Engineer: The site poses a mixed chemical problem: aromatic rings and prolines lie beside an acidic side chain, hydroxyls and backbone groups that need polar partners. The target is a putative intracellular protease/amidase from Pseudonocardiaceae, possibly a single domain of it, and the binder is a nanobody, numbered sequentially along its chain.

Target: MTNVLLVLTSAASLGGRPTGVWLEEFTVPLHAFHAAGFTVDVASVLGGTPPIDPASGSGGPTDTLALAEVDPKAYDAVFLVGGHGAMADFPDNPDLTQVLRNTPVVAAVCHGSAGLLNVPELVSGKVVTVFSDSEETAAGADAIIPFSLARKMVELGANVEAGDPFTSSVRQDGKLFTGQNPQSSGALADLVVRELR

Starting nanobody: DVQLVESGGGVVQPGGSLRLSCVASGYTVKYGWIGWYRQAPGKEREKVAHIDAKGSTEYADSAKGRFTISRDESKNTVYLQMNSLRPEDTAAYYCRAASAGDKRAYWGQGTLVTVSS

Backbone model:
Amino acid sequence: MTNVLLVLTSAASLGGRPTGVWLEEFTVPLHAFHAAGFTVDVASVLGGTPPIDPASGSGGPTDTLALAEVDPKAYDAVFLVGGHGAMADFPDNPDLTQVLRNTPVVAAVCHGSAGLLNVPELVSGKVVTVFSDSEETAAGADAIIPFSLARKMVELGANVEAGDPFTSSVRQDGKLFTGQNPQSSGALADLVVRELR
Amino acid sequence: DVQLVESGGGVVQPGGSLRLSCVASGYTVKYGWIGWYRQAPGKEREKVAHIDAKGSTEYADSAKGRFTISRDESKNTVYLQMNSLRPEDTAAYYCRAASAGDKRAYWGQGTLVTVSS
């Protein structure tokens, strides 16, 4: 039985701006993995009910594993879900690092790619896509983010590619799967499903 | 509620000029990423040009040197100045605005440009 871990941010704000999980980036992959017959566990950094970015909707999971409680070797794939909150609590995260280093298939969408900063060797020399600087600046969000994802990936040696803002854009490089934005969630999940079947 | 309304399309002879306008409401063009796209009959929609929040512009190879994208912040409007028009520029032209707040893009209804002798 294929077993997938979805990882969600627990951060409710970034730079004073309300944020959290971007709901589509959770619900769309969850449904795609369930439709494929996979077992899916859901973790958030702190466990319990993760915050949902109010601009993305309402709902979401109410009872998630704390990332510290996850068996880092239990999964065939890990999927890092975005939302600006991920920029606050995915970097420099030892529990996330253990999952990433022990999971053969790694996927990240949008700001979930901030988690990849924990494992520079995972991205070095790879073709990736992340939430773009163009997308950050479109509503002035570049003033509140702690760093550019695209720039950080380049600094780690990745080859960063981007489509136009909020157009579906995904990349696969070996066992690393990346999606640029919420519109990429379905296509990215489909690539992961294909890899695990 | 974001709305984009294109205007300025029409019929022109080869070598002619047109200026397209995209008026936005519910969206501030000053800080936005806005692009012009076109779709000729039987073809896929393609980007022609965009202007980003910092005012940087990019053009498709087919538009470079002939088309200029610009914005007027006081009118909340983005323009596409099209010069030296060719029959292959015949298409429906669409304005597209990217909104980071709700992480999605919005399209206008389009305006038709026909270049024929």
């Amino acid at each position: 039985m294929t077993n997938v871990l979805l990882v969600l941010t627990s951060a409710a704000s970034l730079g004073g701006r309300p944020t959290g999980v971007w709901l589509e980036e959770f619900t769309v992959p969850l449904h795609a993995f369930h439709a494929a017959g996979f077992t899916v566990d859901v973790a958030s950094v702190l466990g319990g009910t993760p915050p949902i970015d109010p601009a993305s909707g309402s709902g979401g999971p109410t009872d998630t594993l704390a990332l510290a409680e996850v068996d880092p070797k239990a999964y065939d794939a890990v999927f890092l879900v975005g939302g600006h909150g991920a920029m606050a609590d995915f970097p420099d995260n030892p529990d996330l690092t253990q999952v990433l280093r022990n999971t053969p298939v790694v996927a990240a969408v949008c700001h979930g790619s901030a988690g990849l900063l924990n494992v520079p060797e995972l991205v070095s020399g790879k073709v990736v896509t992340v939430f773009s600087d163009s997308e950050e600046t479109a509503a002035g969000a570049d003033a509140i983010i702690p760093f550019s994802l695209a720039r950080k990936m380049v600094e780690l040696g990745a080859n960063v590619e981007a489509g136009d803002p909020f157009t579906s854009s995904v990349r696969q490089d070996g066992k690393l799967f990346t999606g640029q934005n919420p519109q990429s969630s379905g296509a990215l999940a489909d690539l992961v499903v294909r890899e695990l079947r | 509620d974001v709305q984009l309304v294109e205007s300025g399309g029409g019929v022109v002879q080869p070598g002619g000029s047109l200026r397209l306008s995209c008026v936005a409401s519910g969206y501030t063009v000053k800080y936005g990423w806005i692009g012009w796209y076109r779709q000729a009959p039987g073809k896929e929609r393609e980007k022609v040009a965009h202007i980003d929040a910092k005012g940087s512009t990019e053009y498709a190879d087919s538009a470079k040197g002939r088309f200029t994208i610009s914005r007027d912040e006081s009118k909340n409007t983005v323009y596409l100045q099209m010069n030296s028009l060719r029959p292959e520029d015949t298409a429906a032209y669409y304005c597209r605005a990217a909104s980071a707040g709700d992480k999605r893009a919005y399209w206008g209804q389009g305006t038709l440009v026909t270049v024929s002798s």

How do they meet?

Analyst: All structures and binding effects here are computed, so they may be mistaken. The binder's W33, Y37 and K47 gather around target D164, and its A53 rests on T137. CDR3 spans the target's P165 and F166, A138 and A139, and a hydrophobic patch around W22. Each round is compared with the parent sequence, the best design so far.

Engineer: What does K103->M do in CDR3?

Analyst: The score is essentially level, so the parent sequence stays. Like lysine, methionine lies against target W22, F131, F166 and P182 and keeps a backbone hydrogen bond to Q183. This suggests that the patch uses lysine's hydrocarbon stretch and has little need of its charge.

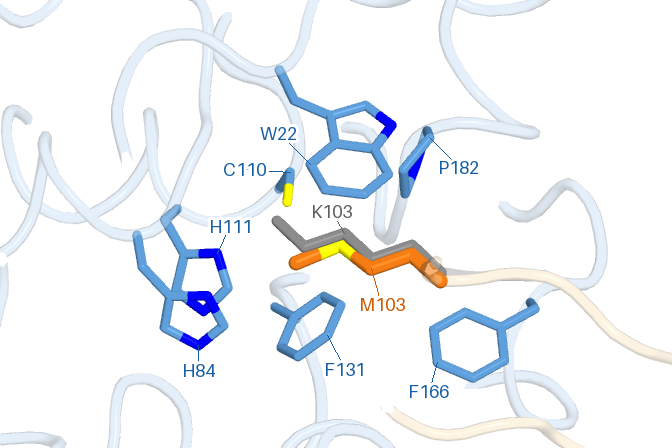
K103->M beside target W22, F131, F166 and P182, with the old side chain gray, the new one orange and target residues blue. Here and below, any dashes link polar atoms that lie close in one sampled model; the text goes by what most predictions agree on, which may be fewer bonds.

Engineer: And its neighbor, D102->N?

Analyst: Binding is predicted to weaken, and the swap is dropped. Aspartate only grazes target W22, while the neutral amide grazes W22 and A55. Such faint contacts do not explain the loss.

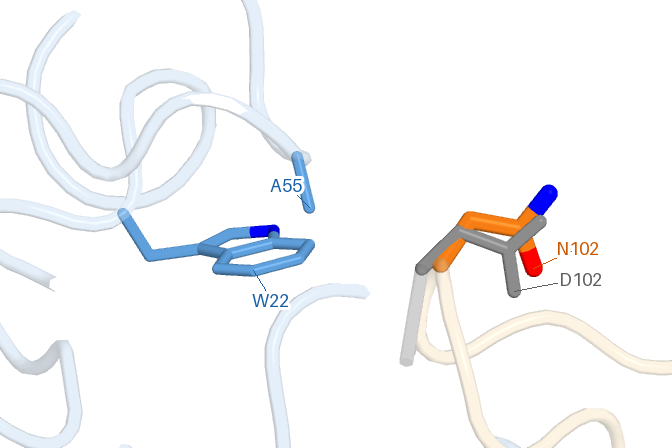
D102->N near target W22 and A55.

Engineer: What about D52->E/S99->D?

Analyst: The modelled interface improves, and this becomes the parent sequence. In CDR2, D52 has no lasting target contact, whereas glutamate, one carbon longer, hydrogen-bonds to target S134. CDR3 position 99 just brushes F166 either way. The extra reach is a plausible cause, but neither swap is tested alone.

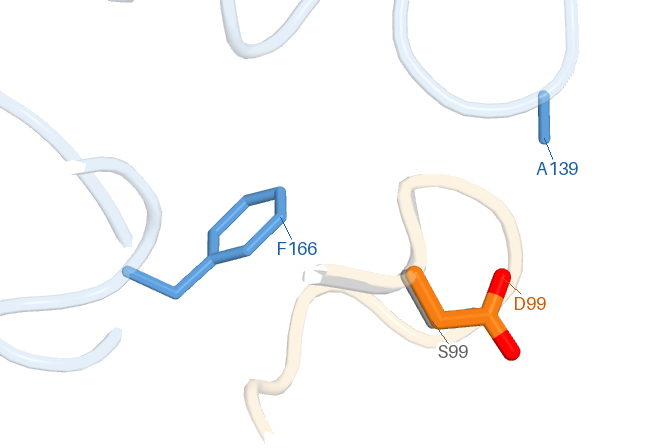
S99->D near target A139 and F166.

Engineer: How does R104->D fare in CDR3?

Analyst: It is far inferior by the score and is discarded. Arginine only skims target F166 and Q183, yet with aspartate the binder has no reliable placement. Another acid near the binder's D99 and D102 might disturb the loop, though that is conjecture.

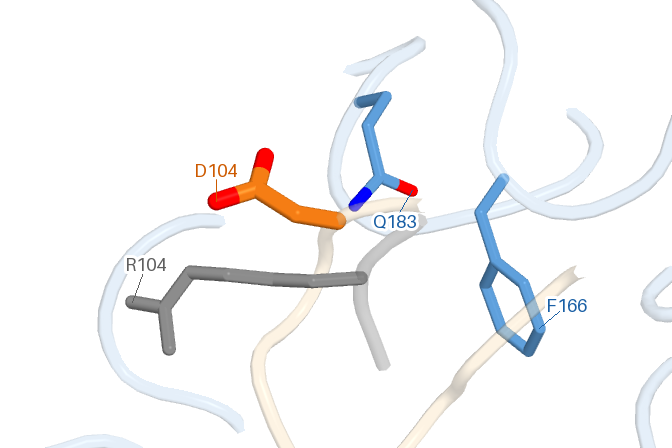
R104->D near target F166 and Q183.

Engineer: What happens with R96->W?

Analyst: The modelled interface deteriorates sharply, so arginine stays. From the base of CDR3, R96 hydrogen-bonds to target T167 and the backbone of P165 and F166. With tryptophan, the binding position becomes uncertain. A rigid indole presumably cannot replace the spread of donors on arginine's flexible tip.

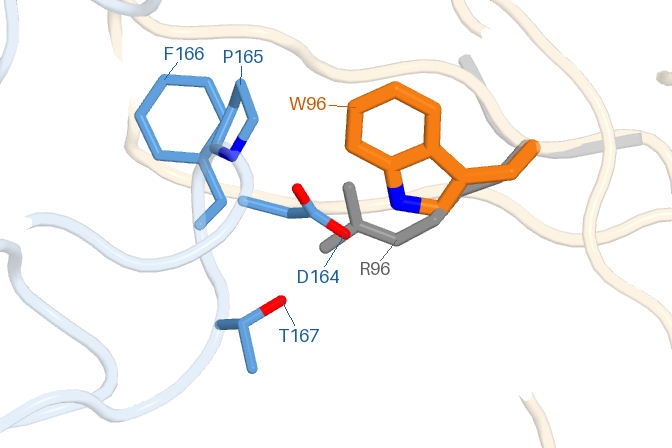
R96->W laid onto the earlier design's pose, with target D164, P165, F166 and T167.

Engineer: And A100->N/D102->P, both in CDR3?

Analyst: The pair is predicted to weaken binding greatly and is rejected, with no dependable pose to inspect. In the parent sequence, A100 nestles against target A138 and A139, and D102 is at the edge of W22. Asparagine may crowd a small nonpolar contact, or proline may distort the loop; either could be responsible.

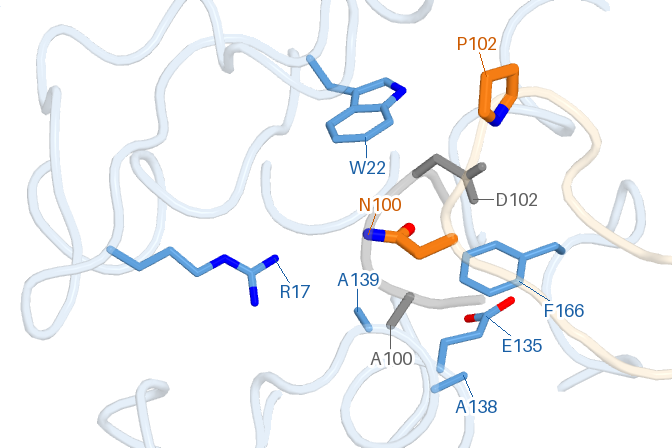
A100->N/D102->P with target R17, W22, A138 and A139.

Engineer: What comes of G101->D/K103->V?

Analyst: By the score it is much inferior, and neither swap is kept. The binder's G101 lightly touches target R17, W22, A55 and A139, and K103 covers the hydrophobic patch, but the variant cannot be placed with confidence. Valine may be too short for that patch, or the added acid may be unwelcome.

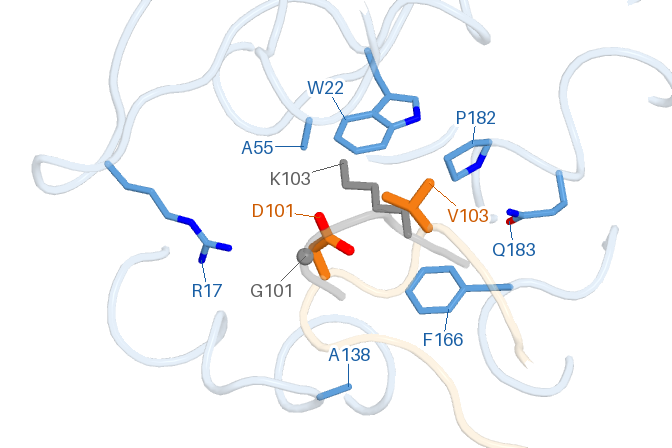
G101->D/K103->V laid onto the earlier design's pose, with target R17, W22, A55, F166 and P182.

Engineer: What does R104->T give?

Analyst: An inferior score, so R104 remains. Threonine skims target F166 and Q183 as arginine does. Elsewhere, the binder's Y27 and Y31 settle against A139, and Y31 gains a backbone hydrogen bond with G140. The contacts do not account for the decline, and they show that a larger footprint need not score better.

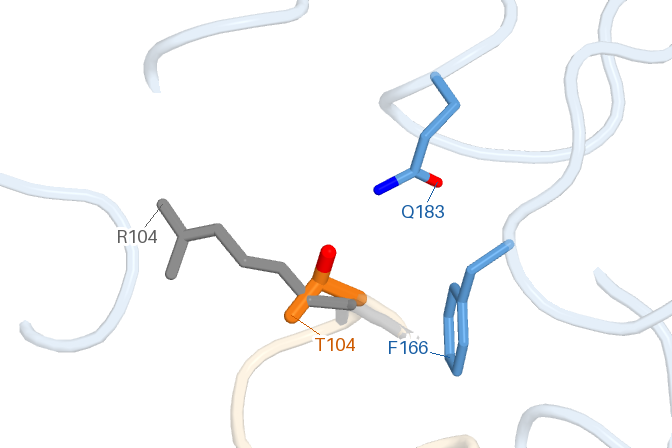
R104->T near target F166 and Q183.

Engineer: How about Y31->N/K103->M?

Analyst: This is predicted to strengthen binding, and both swaps enter the parent sequence. In CDR1, position 31 stays loosely beside target T137, A138 and A139. M103 retains lysine's contacts and also reaches C110, and an uncharged chain suits those nonpolar surroundings. Since K103->M alone made no difference earlier, the gain may depend on N31 or on the combination with other swaps.

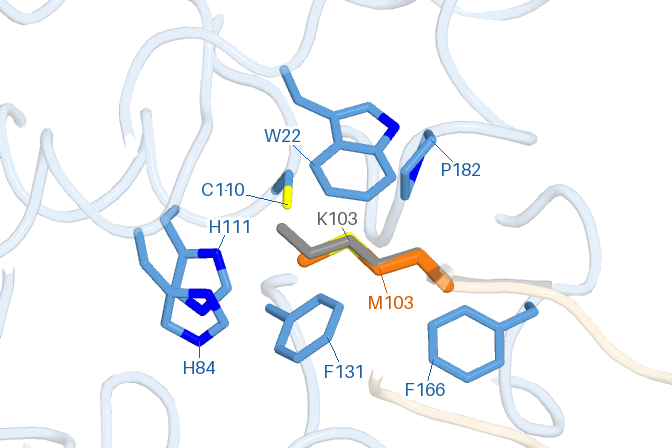
K103->M with target W22, C110, F131, F166 and P182.

Engineer: What is the result of R96->Y/G101->F?

Analyst: A large deterioration of the modelled interface, so the pair is set aside. Tyrosine keeps the hydrogen bond to the target's P165 backbone but loses those to F166 and T167. F101 leans on target R17, G140 and A141, while the binder's W33 gains A138 and its M103 gains H84. The new packing apparently cannot make up for the lost bonds, although the swaps are not separated here.

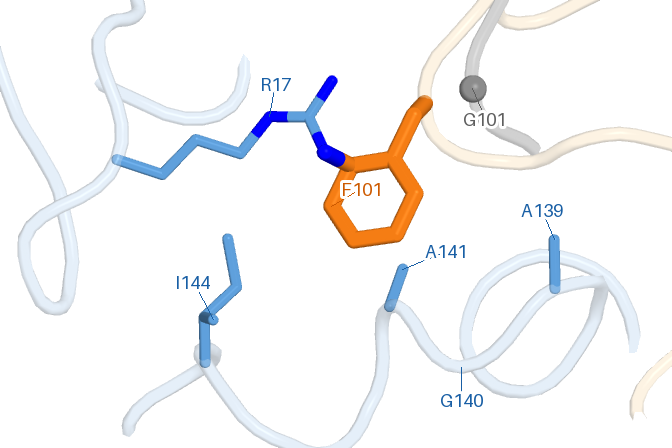
G101->F with target R17, A139, G140 and A141.

Engineer: And A98->M in CDR3?

Analyst: Predicted binding weakens severely, and alanine is retained. Its methyl group sits against target P165 and F166, whereas the methionine variant finds no trustworthy pose. The likely reading is that this spot has room for only a small side chain.

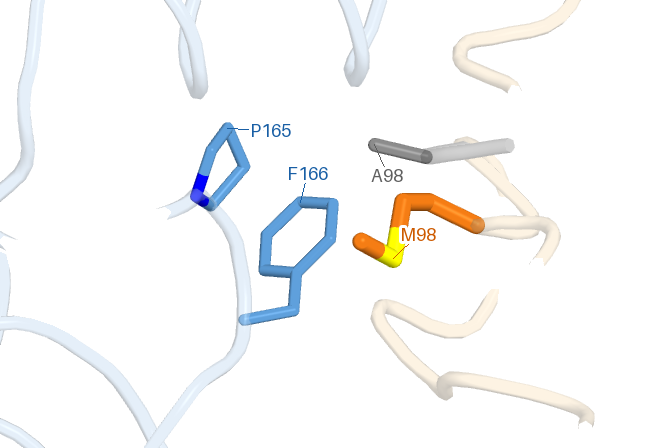
A98->M beside target P165 and F166.

Engineer: Where does R96->Y/G101->N land?

Analyst: It is far inferior by the score and goes no further. Y96 bonds to the target's P165 backbone, but loses the F166 bond and merely rests against T167. N101 makes only glancing contact with A55, A139 and A141. CDR2 loosens too: the binder's E52 loses S134, A53 leaves T137, and K54 loses a salt bridge with target D142. The disturbance thus extends well beyond the swapped positions.

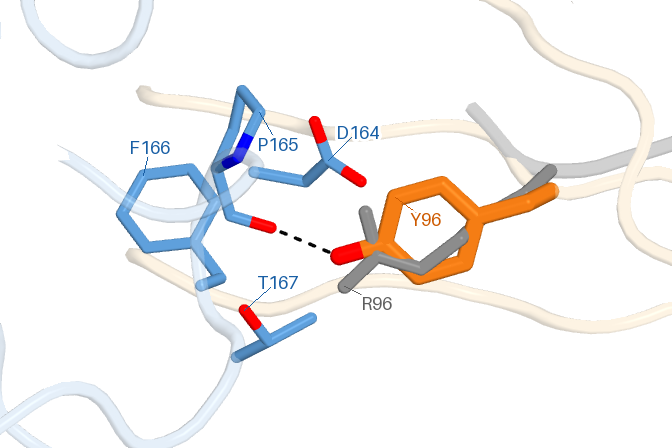
R96->Y with target D164, P165, F166 and T167.

Engineer: What about D102->H/R104->Y?

Analyst: Predicted binding is about unchanged, and the parent sequence stands. Histidine grazes target W22 and tyrosine grazes F166 and Q183, like the residues they replace. Neither original charge seems indispensable, at least when both go together, so charge alone is a poor explanation for the earlier losses at these positions.

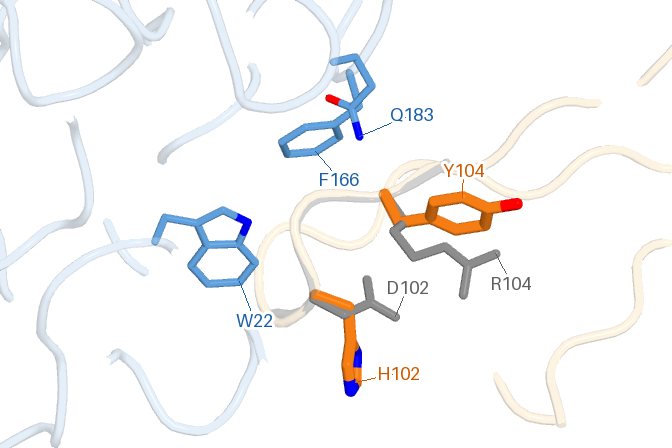
D102->H/R104->Y near target W22, F166 and Q183.

Engineer: How does D99->T/M103->F do?

Analyst: The modelled interface deteriorates, so both swaps are left behind. Phenylalanine keeps most of methionine's contacts, including the backbone bond, but trades target C110 for A139. Position 99 remains peripheral, and the binder's A100 loses its contact with A138. A rigid ring may fit less well than a flexible chain, though T99 could also shift the loop.

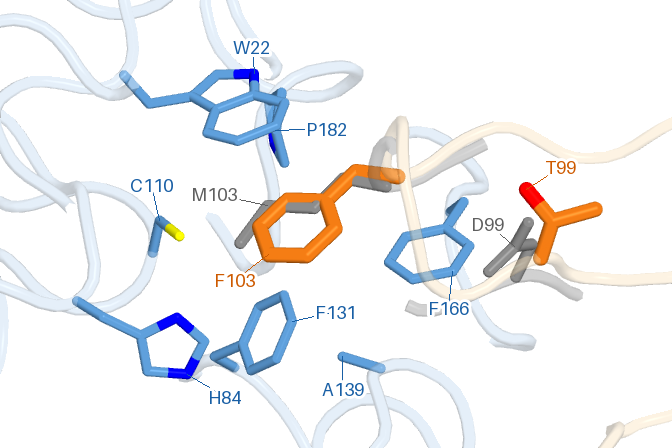
D99->T/M103->F with target W22, C110, F131, A139 and F166.

Engineer: And R96->Y by itself?

Analyst: It is predicted to weaken binding drastically and is not adopted. Arginine's bonds to target P165, F166 and T167 give way to an unresolved pose. This swap alone could therefore explain the large losses in the paired rounds, which tell us little about F101 or N101.

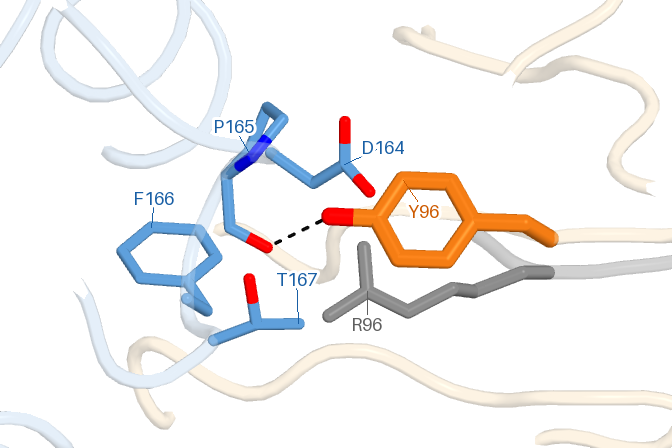
R96->Y beside target D164, P165, F166 and T167.

Engineer: What does G101->R do?

Analyst: It is superior by the score and joins the parent sequence. Arginine, like glycine, only brushes target W22, A55 and A139, so no new contact explains the gain. An effect on the loop's shape or charge balance is possible.

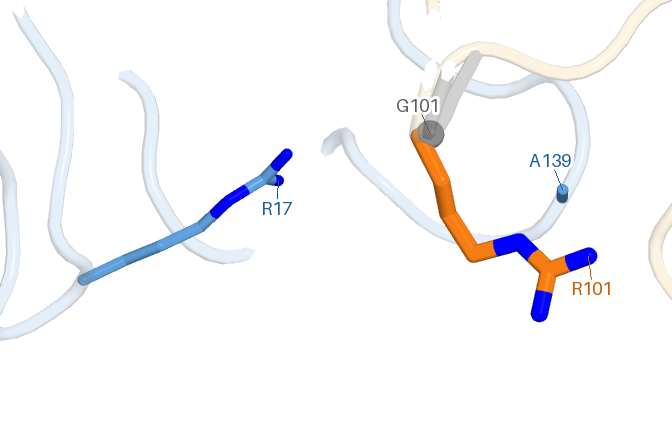
G101->R near target R17 and A139.

Engineer: And R96->Y/A98->F?

Analyst: The modelled interface deteriorates heavily, with no credible pose, and the parent sequence is kept. The pair removes arginine's hydrogen-bonding tip and puts a ring where a methyl group meets target P165 and F166. That fits the earlier results at both positions, though phenylalanine's own share is unknown.

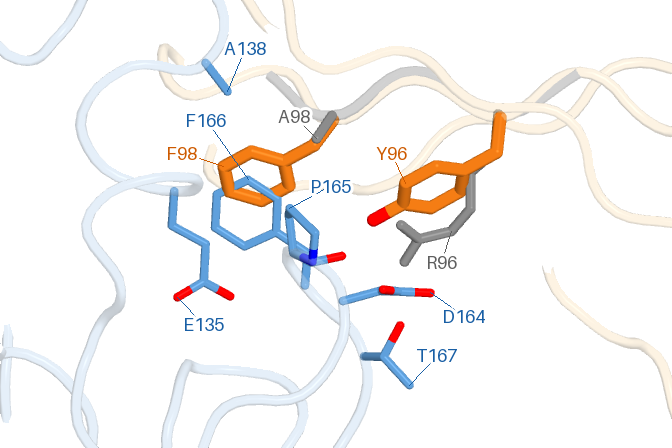
R96->Y/A98->F laid onto the earlier design's pose, with target D164, P165, F166 and T167.

Engineer: Which design comes out best overall?

Analyst: The one carrying Y31->N/D52->E/S99->D/G101->R/K103->M. It is far superior to the start by the score, and its interface is confidently predicted.

Final nanobody: DVQLVESGGGVVQPGGSLRLSCVASGYTVKNGWIGWYRQAPGKEREKVAHIEAKGSTEYADSAKGRFTISRDESKNTVYLQMNSLRPEDTAAYYCRAADARDMRAYWGQGTLVTVSS

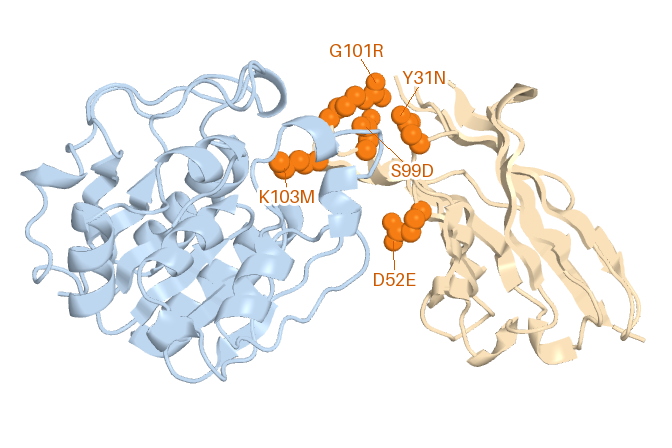
The whole final complex, with the target pale blue, the binder pale orange and side chains that differ from the start as orange spheres.

Engineer: So what does this target want from a binder?

Analyst: The predictions favor arginine at binder position 96, bonding to target T167 and the backbone of P165 and F166, with a small alanine at 98. At 103 they favor a long, flexible, largely nonpolar chain against target W22, C110, F131, F166 and P182. E52 reaching target S134 and methionine at 103 each arrive in a favorable pair, while R101 helps on its own for unclear reasons.

The binder's W33, Y37 and K47 hold the D164 region, and its A53 and A100 make small nonpolar contacts with T137 and A138, though none of these is varied alone. The predictions argue against aromatics at 96, bulk at 98, asparagine at 102, and aspartate or threonine at 104. Proline at 102, asparagine at 100 and valine or phenylalanine at 103 are suspect, but only from paired swaps.